# Tuning a nanobody against a conjugal transfer protein

The target is a conjugal transfer protein from Bacillota. Its site is a largely helical surface, with aromatic and acidic side chains, bordered by loops and strand residues.

Target sequence: MTKTASNGTVDSDTVQEVTEFLETFFTFYPTAPDKELAYYVKDNALPPIRRNYIFSELINPVFQKSGHQLQVWISVKYRDETTKGEQISQYVLTLEKDMNWMIVQ

Starting nanobody: QVQLVESGGGLVQAGGSLRLSCAASGYTSSIYAMGWFRQAPGKEREGVAAMYLRSGYKLYADSVKGRFTISRDKGKNTVYLQMDSLKPEDTATYYCAATSGGFFGDDDAQWGQGTQVTVSS

The two are predicted to dock like this:
């Protein structure tokens, strides 16, 4: 995914806030129950993966503002506790903020 | 293994403000999130606000968005809930909670004693 000028059109406070949201979400995403996931994901927009993964880092996020939404292209690095290796998963997410950030696509 | 000491409740008129605090002590290295639940008589306990201590991320219940603000002391396991524009429906016992996982779905939370908030009309 080619990094665009979208980071230059999204202010630094928003980038910080979204980064905090995504780090929190991906920490719990692999194992969290549906009750917890509902605070991050609207209408099952991103299915649970139910894997023994430990979040490690976000890799090369690219943000693009689109109206009231934020498009995010990102790779997520996990440690896979079953294999003891690394897992890198790619996501294209649409986020909205209505007081809290939510993944809507 | 974790002790939570909360304070700051009281009686206030509608439209007023209160600030709750909660300090964690003991084996605090296991705490991922701190925040508040509340329970009014005859109602189920509901989550109010959470702070994820590692990331700094904050979550709020829909009913308090825009009115309540959670914050923390840097380098300490103390969180605060600033409650502004209080309404009679905010009347409840407010419980500080600390969790080792996600705040709103974690059945193994550590709980404080609770502090009463009463908002008169």
């Amino acid at each position: 995914m080619t990094k665009t000028a979208s980071n230059g059109t999204v202010d630094s406070d928003t980038v910080q806030e979204v980064t905090e949201f995504l780090e929190t979400f991906f920490t719990f995403y692999p194992t969290a129950p549906d009750k917890e996931l509902a605070y991050y994901v609207k209408d099952n927009a991103l299915p649970p993966i139910r894997r023994n993964y430990i979040f490690s880092e976000l890799i090369n996020p690219v943000f693009q503002k689109s109206g009231h939404q934020l498009q995010v292209w990102i790779s997520v690095k996990y440690r896979d506790e079953t294999t003891k290796g690394e897992q890198i998963s790619q996501y294209v997410l649409t986020l909205e903020k209505d007081m809290n950030w939510m993944i809507v696509q | 293994q974790v002790q939570l000491v909360e304070s700051g409740g009281g009686l206030v008129q509608a439209g007023g403000s209160l600030r709750l605090s909660c300090a964690a002590s003991g084996y605090t290295s296991s705490i991922y999130a701190m925040g508040w639940f509340r329970q009014a008589p005859g109602k189920e306990r509901e989550g109010v606000a959470a702070m994820y201590l590692r990331s700094g991320y904050k979550l709020y219940a829909d009913s308090v968005k825009g009115r309540f603000t959670i914050s923390r002391d840097k380098g300490k396991n103390t969180v605060y809930l600033q409650m502004d524009s209080l309404k009679p429906e905010d009347t409840a016992t407010y419980y500080c909670a600390a969790t080792s996982g996600g705040f709103f779905g974690d059945d193994d939370a550590q709980w404080g004693q609770g502090t009463q908030v009463t908002v008169s009309s």

Numbering runs sequentially along each chain, without an antibody scheme. At the start, the binder's CDR2 loop lies across target T24, its framework meets target D98 to N100, and its CDR3 backbone hydrogen-bonds to target E36. All structures and binding effects here are computed, and none has been measured. Each mutant is made from, and compared with, the best design so far, called the template.

## G101M

Binder G101, in CDR3, only grazes target F28. What happens when methionine replaces it?

Result: Predicted affinity falls sharply, and the mutant cannot be placed reliably on the target. The loop may lack room here, or may need glycine's flexibility.

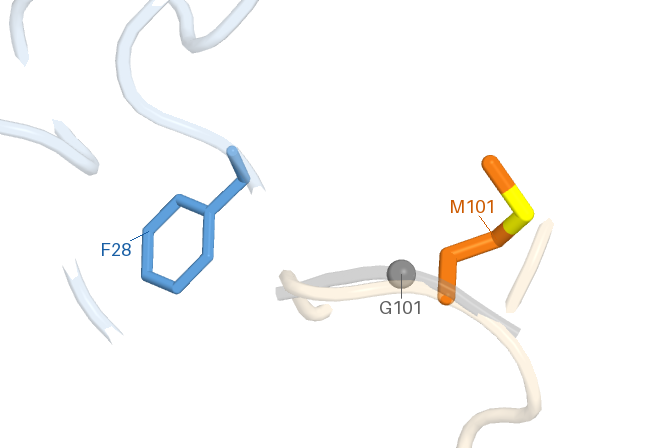
Binder G101M beside target F28, with the old side chain gray, the new one orange and target residues blue. The close-ups each come from a single predicted structure, whose polar contacts are dashed; some don't hold up in repeat predictions, and the text doesn't count them.

## G102F

Binder G102 lightly brushes target F28 and E36. How does a phenylalanine ring fare here?

Result: The calculation strongly disfavors it, finding no dependable binding arrangement. In this template, the loop may be unable to accommodate the ring.

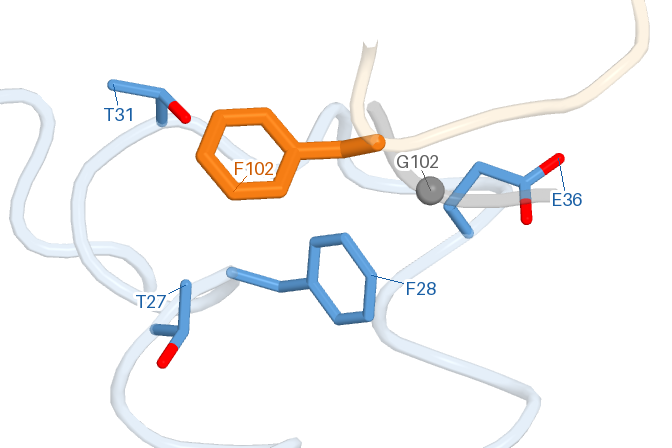
Binder G102F with target T27, F28, T31 and E36.

## S55T

Binder S55, in CDR2, hydrogen-bonds to target T24. What comes of threonine, which keeps the hydroxyl and adds a methyl group?

Result: Predicted affinity rises, and this mutant becomes the template. T55 retains the bond and also rests against target E20, so the methyl probably adds packing at little cost.

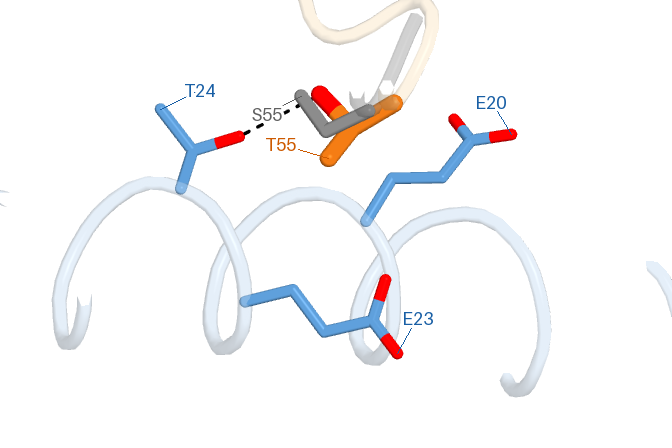
Binder S55T with target E20, E23 and T24.

## L59F

Binder L59, in CDR2, nestles against target Y39, Y40 and N100. Would phenylalanine suit these neighbors?

Result: The mutation is disfavored by the calculation. F59 keeps target Y39 and N100 but loses Y40, and binder Y52 loses its hydrogen bond to target E36. The flat ring seems to fit less well than branched leucine.

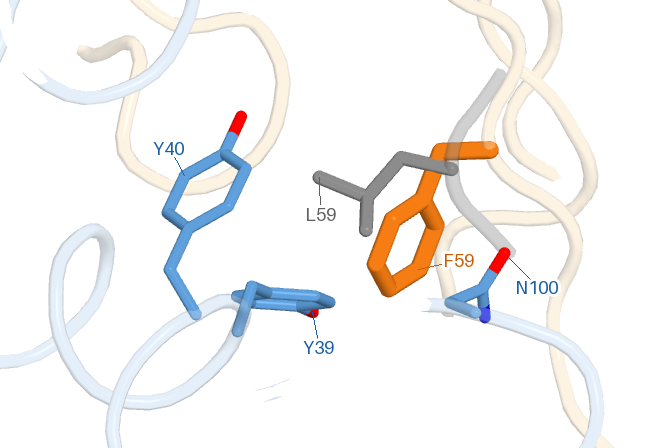
Binder L59F with target Y39, Y40 and N100.

## Y32Q and Y52F

Binder Y32, in CDR1, contacts target F28. Binder Y52, in CDR2, lies against target T24 and F28 and hydrogen-bonds to E36 and Y40. What if they become glutamine and phenylalanine, respectively?

Result: The calculation favors the pair, and both mutations enter the template. Q32 and F52 preserve the packing, although F52 has no hydroxyl for hydrogen bonding. Binder R54 gains a salt bridge to target E23, which may compensate. Neither mutation can be credited alone.

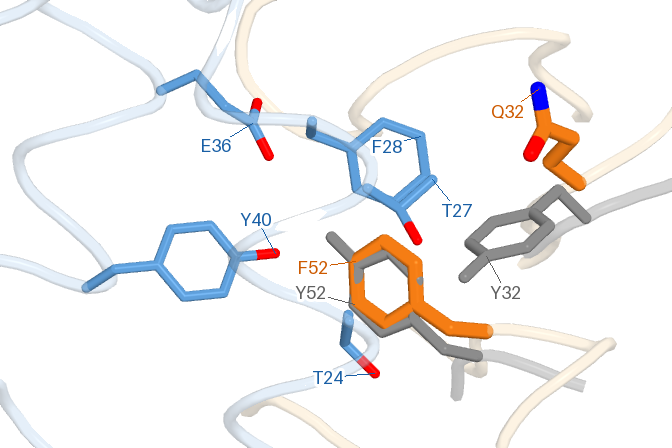
Binder Y52F and Y32Q with target T24, T27, F28, E36 and Y40.

## G102F and D106A

Binder G102 skims target F28 and E36, and binder D106 just reaches that same glutamate. What follows from adding a ring at 102 and removing the charge at 106?

Result: Predicted affinity falls. F102 contacts target F25, F28, A32, E36 and Y40, but the binder loses R54's salt bridge, K65's packing against target N100 and F103's backbone bond to target E36. Those losses may outweigh the new packing.

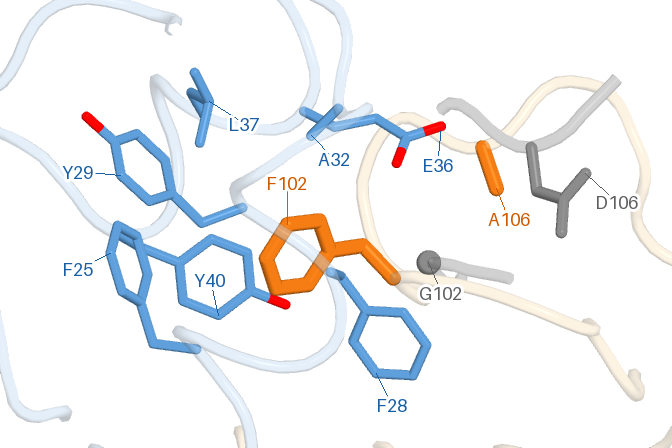
Binder G102F and D106A with target F25, F28, A32, E36 and Y40.

## T55S and F104W

Binder T55 now touches target E23 and hydrogen-bonds to T24. Binder F104 leans on target Y39 while its backbone bonds to E36. How does restoring serine, alongside a larger ring at 104, compare?

Result: The calculation disfavors this mutant. S55 keeps the hydrogen bond without the packing, and W104 still meets target Y39. Binder positions 103 and 104 lose their backbone bonds to target E36, and binder R54 loses its salt bridge. Binder D106 also comes close to target E36, suggesting a shifted loop with repulsion between like charges.

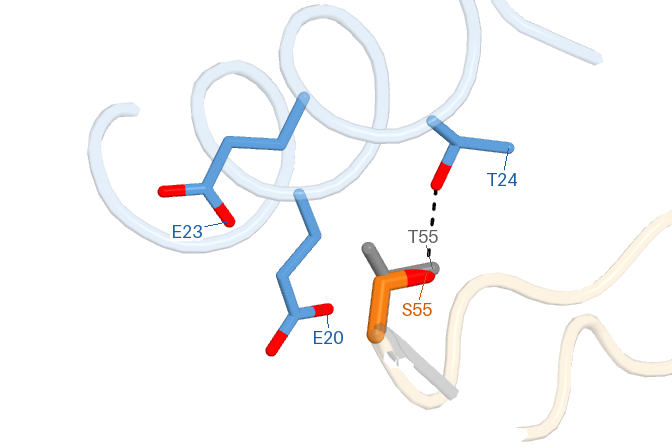
Binder T55S with target E20, E23 and T24.

## G102F on the current template

Binder G102 still makes only glancing contact with target F28 and E36. With S55T, Y32Q and Y52F in place, what does phenylalanine do by itself?

Result: Predicted affinity falls. F102 packs against target F25, F28, A32, E36 and Y40, with a backbone bond to Y40. However, target E23 loses its salt bridge with binder R54 and its packing with binder T55. Seating the ring this way may disturb CDR2.

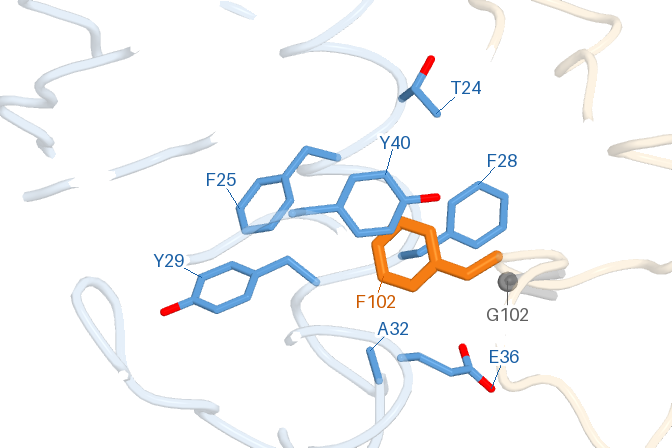
Binder G102F with target T24, F25, F28, A32, E36 and Y40.

## F103T

Binder F103 hydrogen-bonds to target E36 through its backbone. Does exchanging its side chain for threonine matter?

Result: The mutant is strongly disfavored by the calculation and has no reliable bound structure. The backbone contact alone does not explain this, though the ring might support the shape of CDR3.

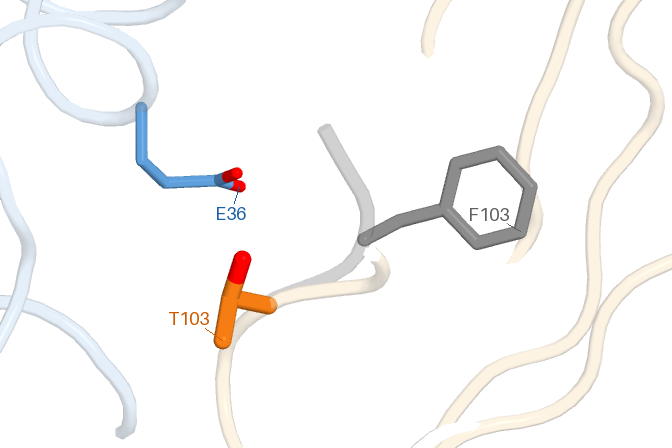
Binder F103T laid onto the template's pose, near target E36.

## F52I and G101A

Binder F52 sits against target T24 and F28, while binder G101 scarcely reaches F28. How do isoleucine and alanine serve in their places?

Result: Predicted affinity falls steeply. Both residues keep the same target partners, while binder R54 loses its salt bridge. These contacts do not fully explain so large a drop. Poorer packing without the ring, or strain without the glycine, could contribute.

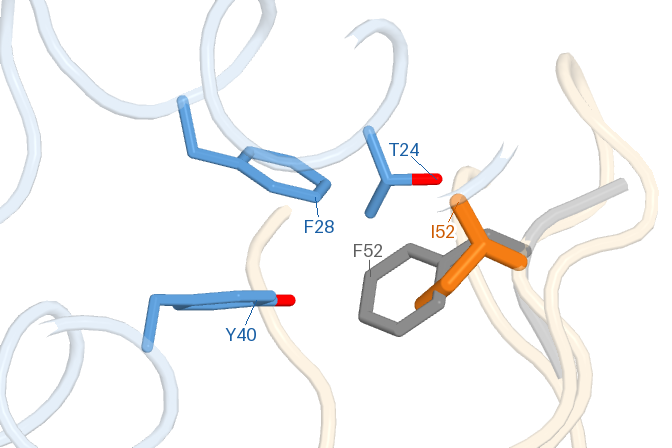
Binder F52I with target T24, F28 and Y40.

## R54K, T99S and G102F

Binder R54 forms a salt bridge with target E23 and hydrogen-bonds to that residue's backbone and to target T27. Binder T99 has no lasting contact, and binder G102 grazes target F28 and E36. What happens when two conservative swaps accompany the ring?

Result: The calculation disfavors the combination. F102 again fits among target F25, F28, A32, E36 and Y40, with backbone bonds to E36 and Y40. Neither K54 nor S99 holds the target steadily, and binder K65 and F103 lose contacts. Lysine may be unable to reproduce arginine's spread of hydrogen bonds.

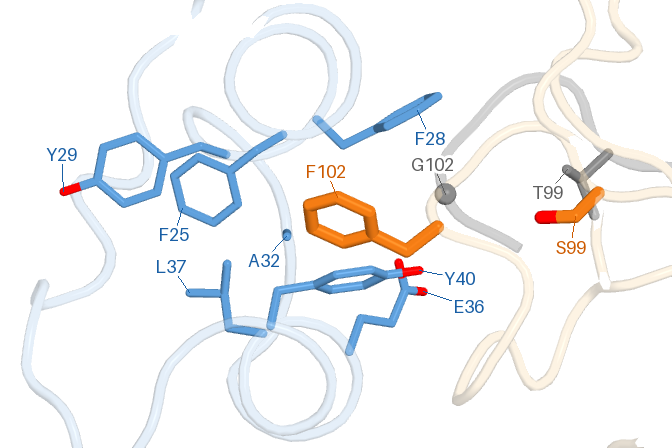
Binder G102F and T99S with target F25, F28, A32, E36 and Y40.

## S29G, G102L and G105A

Binder S29, in CDR1, makes no persistent contact. Binder G102 brushes target F28 and E36, and the backbone of binder G105 bonds to that glutamate. What do glycine, leucine and alanine bring to these positions?

Result: Predicted affinity falls sharply. L102 meets target F28, E36 and Y40, A105 loses the backbone bond, and G29 remains uninvolved. Binder R54 loses its salt bridge, and binder K65 lets go of target D98 and N100, suggesting a shift across the interface.

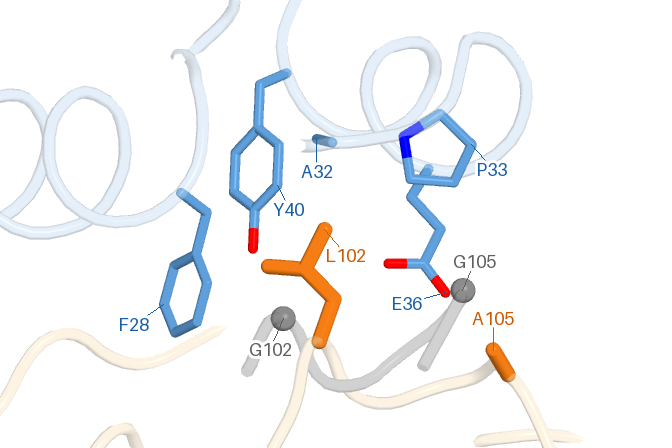
Binder G102L and G105A with target F28, A32, P33, E36 and Y40.

## F52P and F103Y

Binder F52 covers target T24 and F28, and binder F103 offers a backbone bond to target E36. What is the effect of proline at 52 with tyrosine at 103?

Result: The calculation strongly disfavors the pair and yields no trustworthy complex. Proline removes the aromatic ring and may distort CDR2, but the added hydroxyl at 103 could also be responsible.

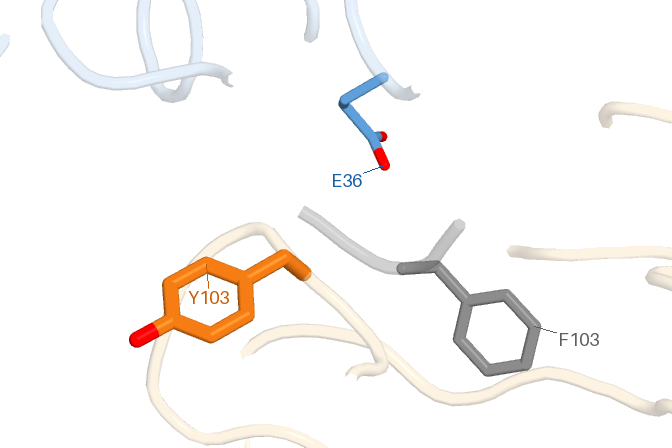
Binder F103Y overlaid on the template's pose, beside target E36.

## F104V and G105I

Binder F104 and G105 both bond to target E36 through their backbones, and F104 also contacts target Y39. How does this stretch respond to valine and isoleucine?

Result: Predicted affinity falls. V104 merely packs against target E36, and I105 has no stable contact. Binder F103 takes over target Y39, while binder L59 leaves target Y40 and binder K65 leaves target N100. Side chains that branch near the backbone may bend the loop away from its hydrogen-bonding shape.

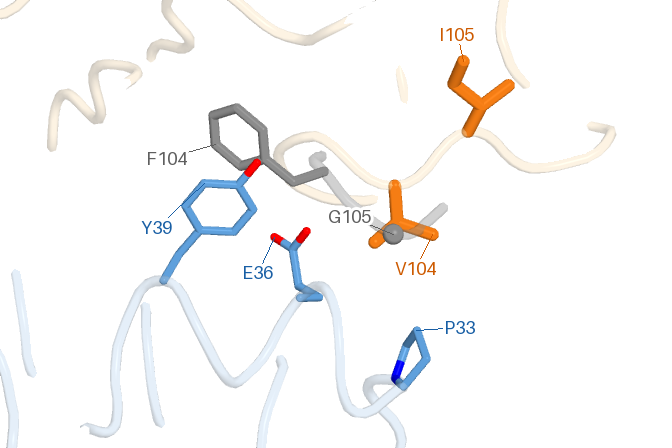
Binder F104V and G105I with target P33, E36 and Y39.

## Y57M, F104S and G105E

Binder Y57 rests on target E20, F21 and T24 and hydrogen-bonds to the backbone of target W101. Binder F104 meets target Y39 and, like binder G105, makes a backbone bond to target E36. Can methionine, serine and glutamate fill these roles?

Result: The mutant is heavily disfavored by the calculation, and its placement is uncertain. Lost aromatic packing and a new negative charge near target E36 are plausible causes that cannot be separated here.

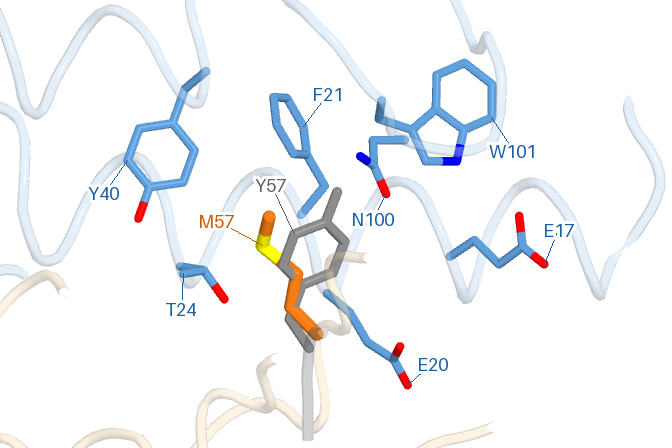
Binder Y57M with target E20, F21, T24 and W101.

## S100G, G102F and G105A

Binder S100 has no regular target partner. Binder G102 skims target F28 and E36, and binder G105 bonds to that glutamate through its backbone. What happens with glycine at 100, phenylalanine at 102 and alanine at 105?

Result: Predicted affinity rises, and all three mutations join the template. F102 now lies against target F28, A32, P33 and E36, without packing against F25 or Y40. A105 keeps the backbone bond, and both it and binder F104 pack against target E36. G100 makes no steady contact but may let the loop seat the ring differently, although no mutant isolates its effect.

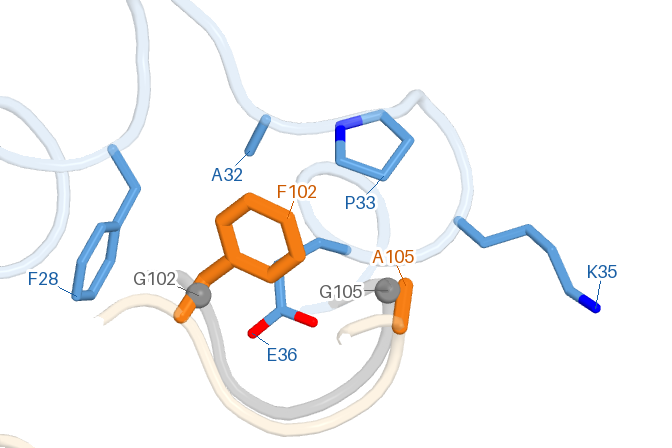
Binder G102F and G105A with target F28, A32, P33, K35 and E36.

## The final design

The best design carries Y32Q, Y52F, S55T, S100G, G102F and G105A. The calculation favors it strongly over the start and models its interface with confidence.

Final sequence: QVQLVESGGGLVQAGGSLRLSCAASGYTSSIQAMGWFRQAPGKEREGVAAMFLRTGYKLYADSVKGRFTISRDKGKNTVYLQMDSLKPEDTATYYCAATGGFFFADDDAQWGQGTQVTVSS

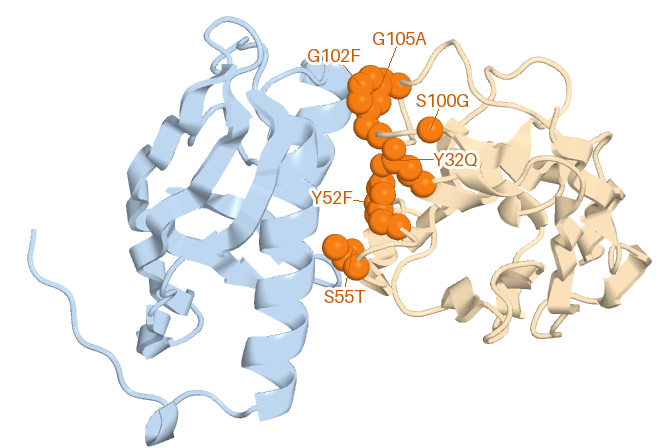
The final complex, with the target pale blue, the binder pale orange and side chains that differ from the start as orange spheres.

## What this target wants from a binder

In CDR2, the predictions favor phenylalanine at 52 against target T24 and F28, arginine at 54 reaching target T27, and threonine at 55 combining packing with a hydrogen bond to target T24. Binder Y57 supplies a ring and a hydrogen bond around target F21 and W101, and leucine is preferred to phenylalanine at 59, beside target Y40. Framework residues Y60 and K65 hold the target's D98 to N100 loop.

In CDR3, the predictions favor a backbone that bonds to target E36 from positions 103 to 105, with phenylalanines at 103 and 104 and a small residue at 105. A ring at 102 is favored only alongside S100G and G105A, where it reaches target P33.

The predictions argue against bulk at binder 101, threonine at 103, and combinations that strip aromatic rings from 52, 57 or 104 or bring negative charge near target E36. Added packing tends to be favored only when the surrounding contacts survive.